Mutating a minibinder against an MGS-like domain

A tyrosine on a helical face, with isoleucine, leucine and valine nearby and charged residues around them, marks this site on an MGS-like domain-containing protein from a Sphingobacteriales bacterium. All structures and outcomes here came from prediction, with no assay behind them.

Target: MKKMNIVIAANETNKTALIEWSYTNKNILEQHTIIAPGKTARLLKGVLLVPVLQLSPVTTGGIPELEKMVEENEVDILLFFPSLQDQDVVADKFRNLLTLASEKDILIAFNTTTANLVLQSLANNKELDIEIATLKALS

Starting binder: QNYFEKFGFSESQRRYLERVRREDPELYDFFADIVKRYSEEADEDDGDDGLSEEEIREELQAYFRAFKRIFERRIRLLALFRLLQ

The predicted pose of the binder on its target:
């Protein structure tokens, strides 16, 4: 089974929703490499029984670390759950990361509904996993 | 148990957890293990990523709320499934 590198970046004000979502998807998430900044990583470590690669907090260096990983083709999936407040105030600080992720044709989800569909595709379709890996190798 | 009271779970929350223990023991055990791990972290000196006691309590409340939502959804789905049998 191919392990994907999954980055999870969630706003810190909705901890309950992140915990509920990650527990609900625990079985599929634990089959992959999970990367997350600061407080998101700490919460995920409580739910997931596999290591979570913890990056610096978003406010203190986590964004450049994520950008470097994207530039180096180390991110397969980016799950990015901003709040409505974050969309207006923090949009500029994430702009370069999201531009890089789009240019690398990374699977991006901006909400749990889309993230759930992405995770279901990983669980249910090994043939699709092969096709995704082939496309990334040709890009 | 005493760990729940130590971390600020109210009497009503502890009674709710006893219901979870009876009806979904696997979910209860998972939640209890999380509280135990936070208890073990509180005893360690972790200056880099250390949480204040209040931050620990807030996070544990977030876990309680999340697990309550999970439990209630499971109970509703189980009740519906039994009705359809």
């Amino acid at each position: 089974m191919k392990k994907m590198n999954i980055v999870i970046a969630a706003n810190e004000t909705n901890k309950t929703a992140l915990i509920e979502w990650s527990y609900t998807n625990k079985n599929i998430l634990e089959q992959h490499t999970i990367i997350a900044p600061g407080k998101t990583a700490r919460l995920l470590k409580g739910v997931l029984l596999v290591p979570v690669l913890q990056l610096s907090p978003v406010t203190t260096g986590g964004i450049p670390e994520l950008e470097k990983m994207v530039e180096e083709n180390e991110v397969d999936i980016l799950l990015f759950f901003p709040s409505l407040q974050d969309q207006d105030v923090v949009a500029d600080k994430f702009r370069n990361l999201l531009t890089l992720a789009s240019e690398k044709d990374i699977l991006i989800a901006f909400n749990t509904t889309t993230a759930n569909l992405v995770l279901q595709s990983l669980a249910n379709n090994k043939e699709l996993d092969i096709e995704i890996a082939t496309l990334k190798a040709l890009s | 148990q005493n760990y729940f009271e130590k971390f600020g779970f109210s009497e009503s929350q502890r009674r709710y957890l006893e219901r979870v223990r009876r009806e979904d023991p696997e979910l209860y055990d998972f939640f209890a293990d999380i509280v135990k791990r936070y208890s073990e972290e509180a005893d360690e000196d972790d200056g880099d990523d250390g949480l204040s006691e209040e931050e620990i309590r807030e996070e544990l409340q977030a876990y309680f709320r999340a697990f309550k939502r999970i439990f209630e959804r499971r109970i509703r789905l189980l009740a519906l499934f039994r009705l359809l049998q």

The 85-residue binder met the site mainly through its third and fourth helices. Replacements always refer to the binder, and each mutant was compared with the parent sequence, the best design up to that point.

1. Predicted binding with Leu27Glu and Glu59Pro worsened sharply. Leu27 had rested against target Tyr23, while Glu59 had formed salt bridges with target Lys15 and Arg42. The mutant could not be placed reliably. A charge beside the aromatic ring or a proline within helix 4 could each have been responsible.

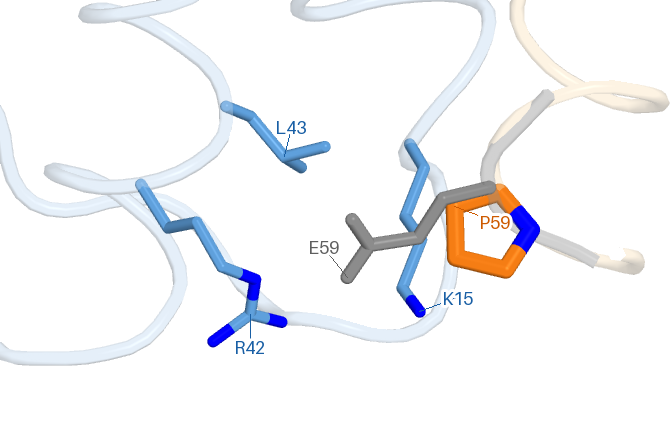
Glu59Pro overlaid on the parent's pose near target Lys15, Arg42 and Leu43, with the old side chain gray, the new one orange and target residues blue. These views use one predicted model apiece and draw its polar contacts as dashes; the description keeps to bonds found in a majority of the models.

2. At first look, Arg37Lys with Asp49Glu seemed neutral for predicted binding. Arg37, in helix 3, had hydrogen-bonded to the backbone of target Lys45 and Gly46, which lysine only grazed, so those bonds appeared dispensable. Loop position 49 had no lasting contact in either form.

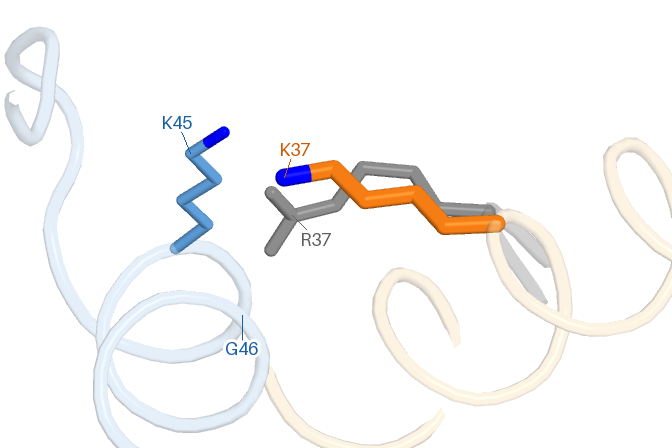
Arg37Lys beside target Lys45 and Gly46.

3. The prediction was that Arg65Gln and Ala66Gln greatly weakened binding. In helix 4, Arg65 had hydrogen-bonded to target Thr16, and Ala66 had nestled against target Thr16, Ile19 and Glu20. No convincing complex emerged. I suspect glutamine was too large for the alanine's space, although neither replacement was tested alone.

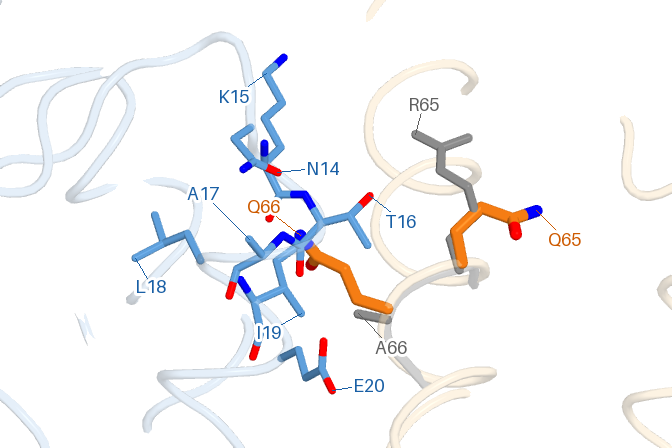
Arg65Gln and Ala66Gln overlaid on the parent's pose near target Thr16, Ile19 and Glu20.

4. With Val20Met and Glu59Asp in place, the binder outperformed the parent sequence in the model. Position 20, in helix 2, stayed out of steady contact. The shorter Asp59 still paired with target Lys15 and touched target Leu43, but lost target Arg42. Binder Phe67 also let go of target Ile19, and binder Arg69 of target Thr16. These losses do not explain the gain. Both replacements were carried forward.

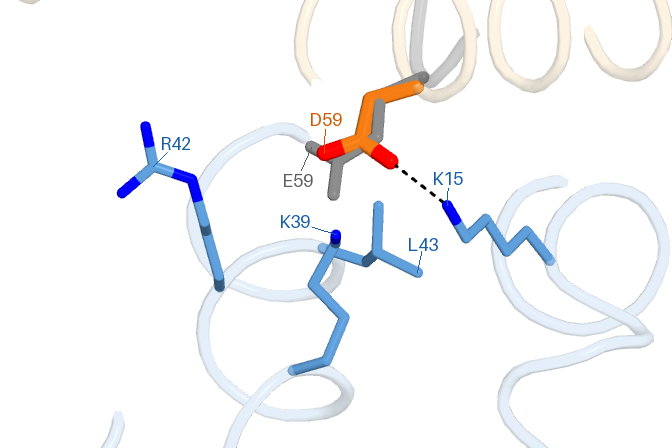
Glu59Asp among target Lys15, Lys39, Arg42 and Leu43.

5. Given Tyr63Leu and Arg65Ile, the binder was expected to bind less readily. Tyr63, in helix 4, had covered target Ile19, Leu43 and Gly46 and hydrogen-bonded to the Leu43 backbone; leucine, shorter and without a hydroxyl, reached only Ile19. Ile65 touched target Thr16 but could not hydrogen-bond to it. Binder Arg69 regained Thr16 while losing its salt bridge with target Glu20. Hydrophobic packing alone apparently did not suffice.

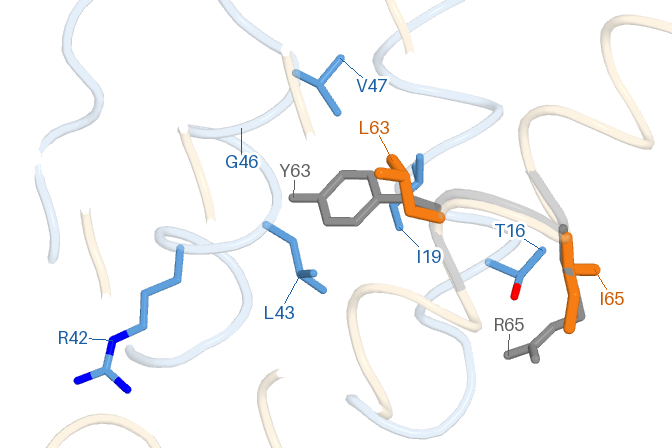
Tyr63Leu and Arg65Ile with target Thr16, Ile19, Leu43 and Gly46.

6. Modelled binding with Glu41Tyr and Glu58Val held steady. The new tyrosine in helix 3 just brushed target Lys45, and Val58 in helix 4 was as marginal to target Lys15 as the glutamate had been. The parent sequence stayed.

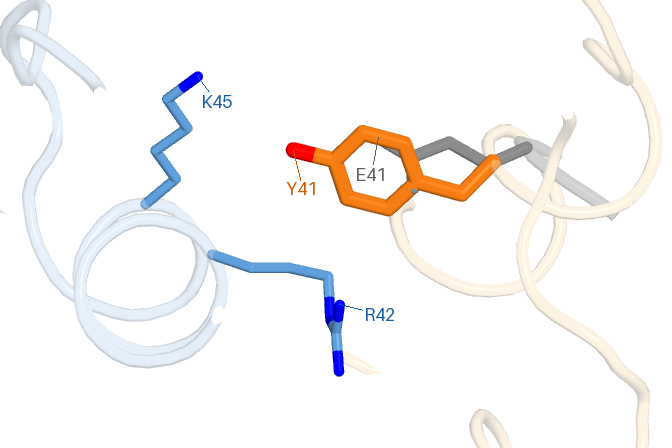
Glu41Tyr near target Arg42 and Lys45.

7. On inspection, Phe30His with Glu58Asp seemed to help predicted binding. His30, in helix 3, preserved the phenylalanine's packing against target Tyr23, Lys26 and Val47 and added hydrogen bonds to the backbone of target Gly46 and Val47. A ring bearing nitrogens can do both jobs. Asp58 formed a salt bridge with target Lys15, while binder Asp59 recovered target Arg42 and binder Phe67 recovered target Ile19. Either replacement could have driven the gain, and both entered the parent sequence.

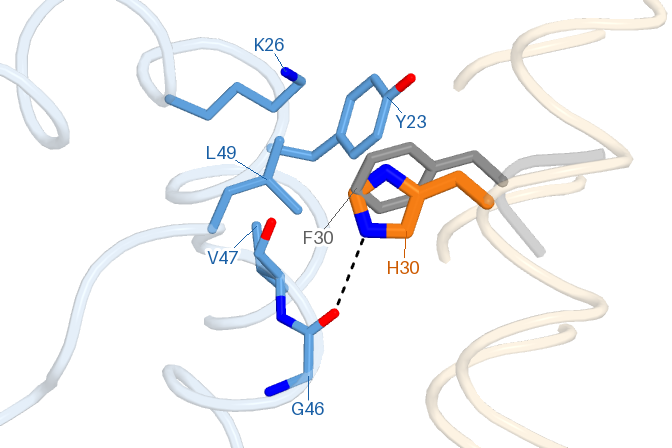
Phe30His among target Tyr23, Lys26, Gly46 and Val47.

8. The model suggested that Phe4Tyr and Glu54Ala left binding essentially unchanged. Neither position, in helices 1 and 4 respectively, engaged the target before or after, and the pair was not kept.

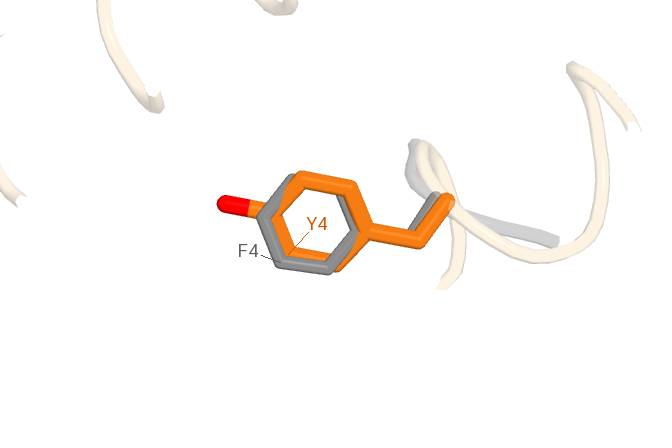
Phe4Tyr, with no target residue close enough to draw.

9. Carrying Phe4Tyr and Glu5Val, the binder roughly matched the parent sequence in the prediction. Both lay in helix 1, where neither the added hydroxyl nor the removed charge had a steady partner on the target.

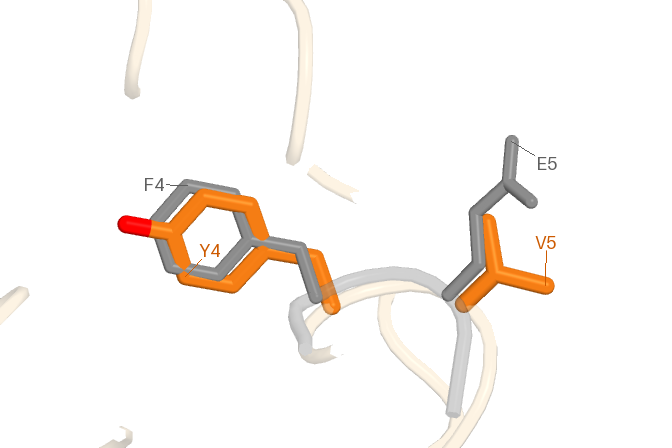
Phe4Tyr and Glu5Val, with no target residue nearby.

10. After Asp59Pro and Arg65Trp, the binder was predicted to bind less readily. Proline gave up the salt bridges to target Lys15 and Arg42 and may also have distorted helix 4, since it lacks a backbone NH. Tryptophan lost the hydrogen bond to target Thr16 and hardly met that residue. The blame could not be divided.

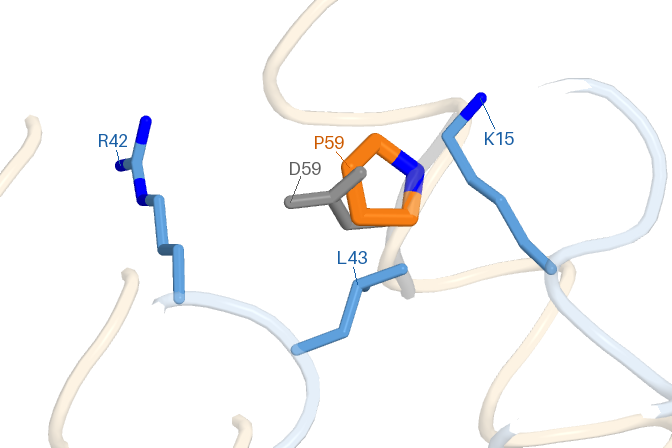
Asp59Pro near target Lys15, Arg42 and Leu43.

11. Computed binding with Asp33Gly and Lys68Gln stayed about level. Although these positions belonged to the interface helices, 3 and 4, neither made lasting contact with the target in either form.

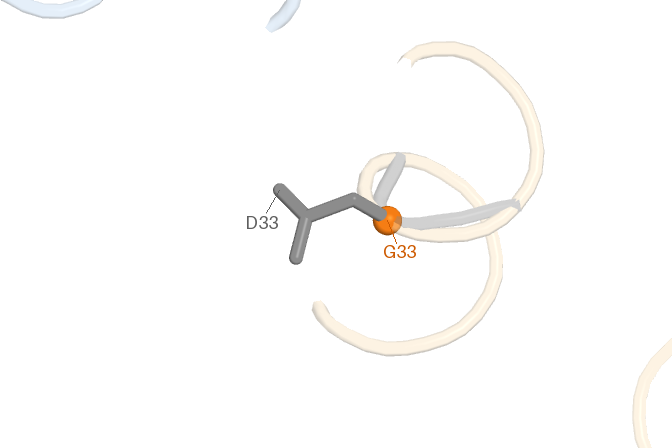
Asp33Gly, with no target residue within drawing range.

12. A look at Tyr3Asp and Leu84Ala showed little effect on predicted binding. These replacements trimmed large side chains near the binder's two ends, neither of which had been holding the target.

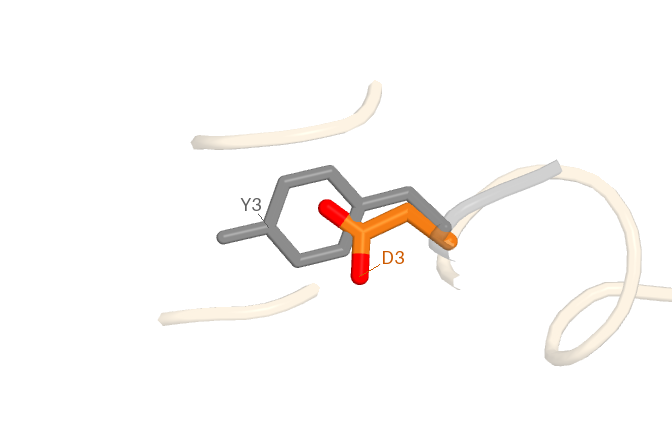
Tyr3Asp, without any neighbouring target residue.

13. My reading of the model was that Ser10Thr and Ser39Ala left binding much as it was. Both were small changes, in a loop and in helix 3 respectively, and neither had a regular target partner.

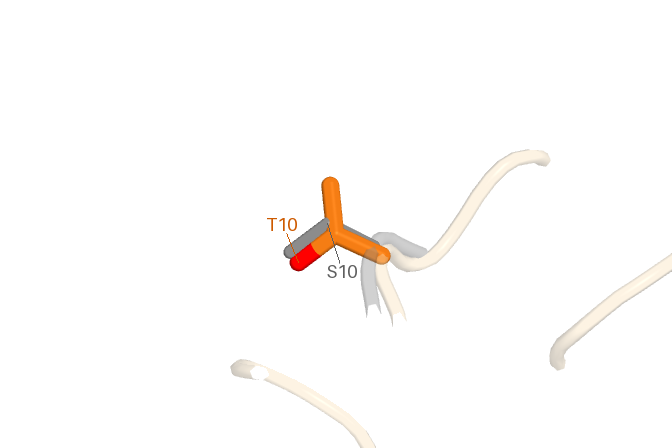
Ser10Thr, with no target residue close by.

14. With Glu18Arg and Arg82Gly in place, the binder was on a par with the parent sequence in the model. Neither position, in helices 2 and 4, engaged the target. Binder His30 lost its packing against target Lys26 at no evident cost.

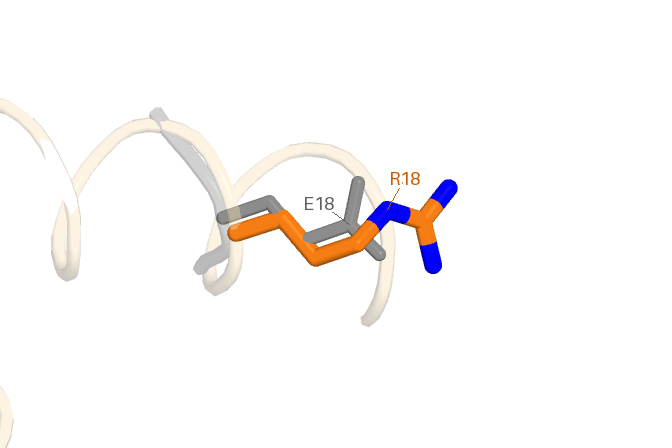
Glu18Arg, with no target residue in range.

15. Bearing Glu55Asp and Ala62Arg, both in helix 4, the binder was expected to bind less well. Asp55 lost the glutamate's faint contacts with target Lys15 and Lys39. Arg62 still packed against Lys15 and gained a salt bridge with target Glu12, but binder Asp58 and Asp59 both lost their bridges to Lys15, and binder Arg65 stopped packing against target Thr16. A bulky cation beside that lysine plausibly disrupted more than it added.

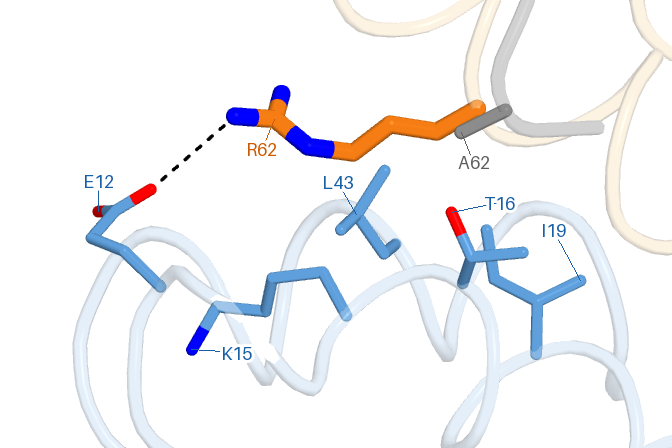
Ala62Arg among target Glu12, Lys15, Thr16, Ile19 and Leu43.

16. Predicted binding with Asp29Glu and Arg37Ala held. Position 29, in helix 3, remained uninvolved, and alanine abandoned the hydrogen bonds to the backbone of target Lys45 and Gly46. As with lysine earlier, Arg37 looked expendable, although new packing of binder Leu78 against target Leu138 and Ser139 may have compensated. The parent sequence was retained.

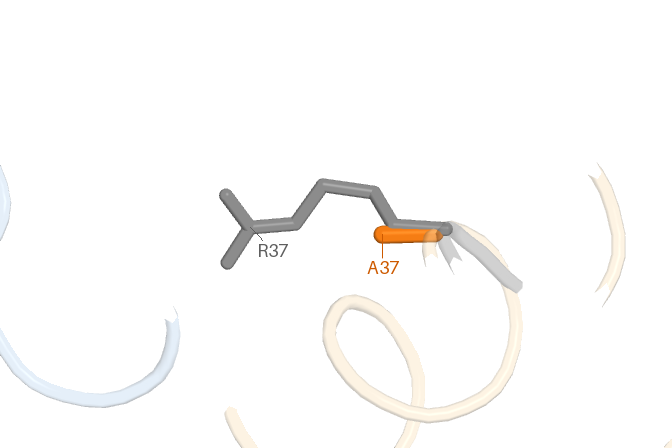
Arg37Ala, with the old binder overlaid on the new pose and no target residue close enough to draw.

17. On examination, Tyr38Phe with Phe67Asn seemed to hurt predicted binding. Phe67 had packed against target Ile19 and Tyr23, and the small, polar asparagine held neither. Phe38, in helix 3, lost the tyrosine's light touch on target Arg42 and Leu43. Hydrogen bonds from binder His30 to target Gly46 and from binder Arg37 to target Lys45 also disappeared. Loss of the ring at 67 seemed the likelier cause, but it was not isolated.

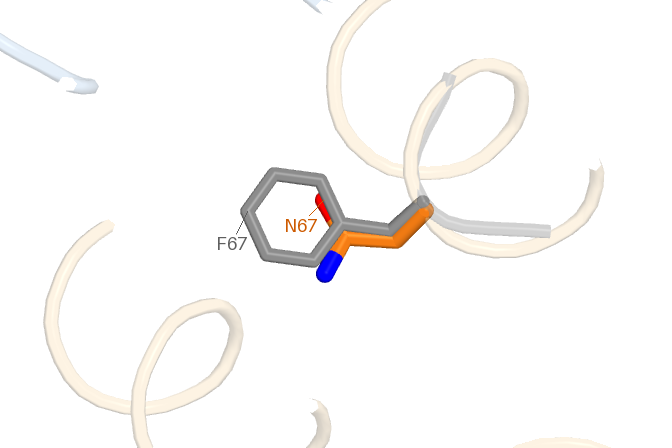
Phe67Asn, with the old binder overlaid on the new pose and no target residue close enough to draw.

The best design was mutant 7, which carried Val20Met, Phe30His, Glu58Asp and Glu59Asp. It surpassed the starting binder in predicted binding, and its interface was modelled with confidence.

Final binder: QNYFEKFGFSESQRRYLERMRREDPELYDHFADIVKRYSEEADEDDGDDGLSEEEIRDDLQAYFRAFKRIFERRIRLLALFRLLQ

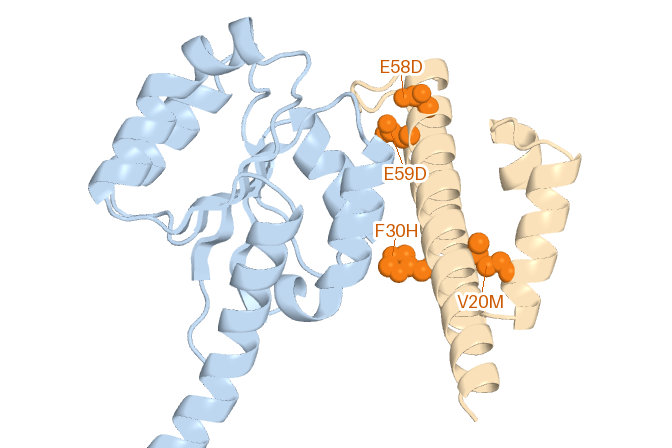
The final complex, with the target pale blue, the binder pale orange and side chains that differ from the start as orange spheres.

Because replacements came in pairs, individual preferences remain inferences. The predictions favored nonpolar cover over target Ile19, Tyr23 and Leu43, supplied by binder Leu27, Tyr63, Phe67 and Ile70. They also favored rings able to hydrogen-bond to the target backbone, namely tyrosine at binder position 63 and histidine at 30. Around this core, they favored aspartates at binder positions 58 and 59 for target Lys15 and Arg42, and arginine at 65 for target Thr16. Binder Arg69 and Arg73 paired with target Glu20, though neither was varied.

On this evidence I would keep the alanines at binder positions 62 and 66, and avoid proline at 59, a charge at 27 or a small polar residue at 67. Position 37 and the positions without target contact appeared to leave the most freedom.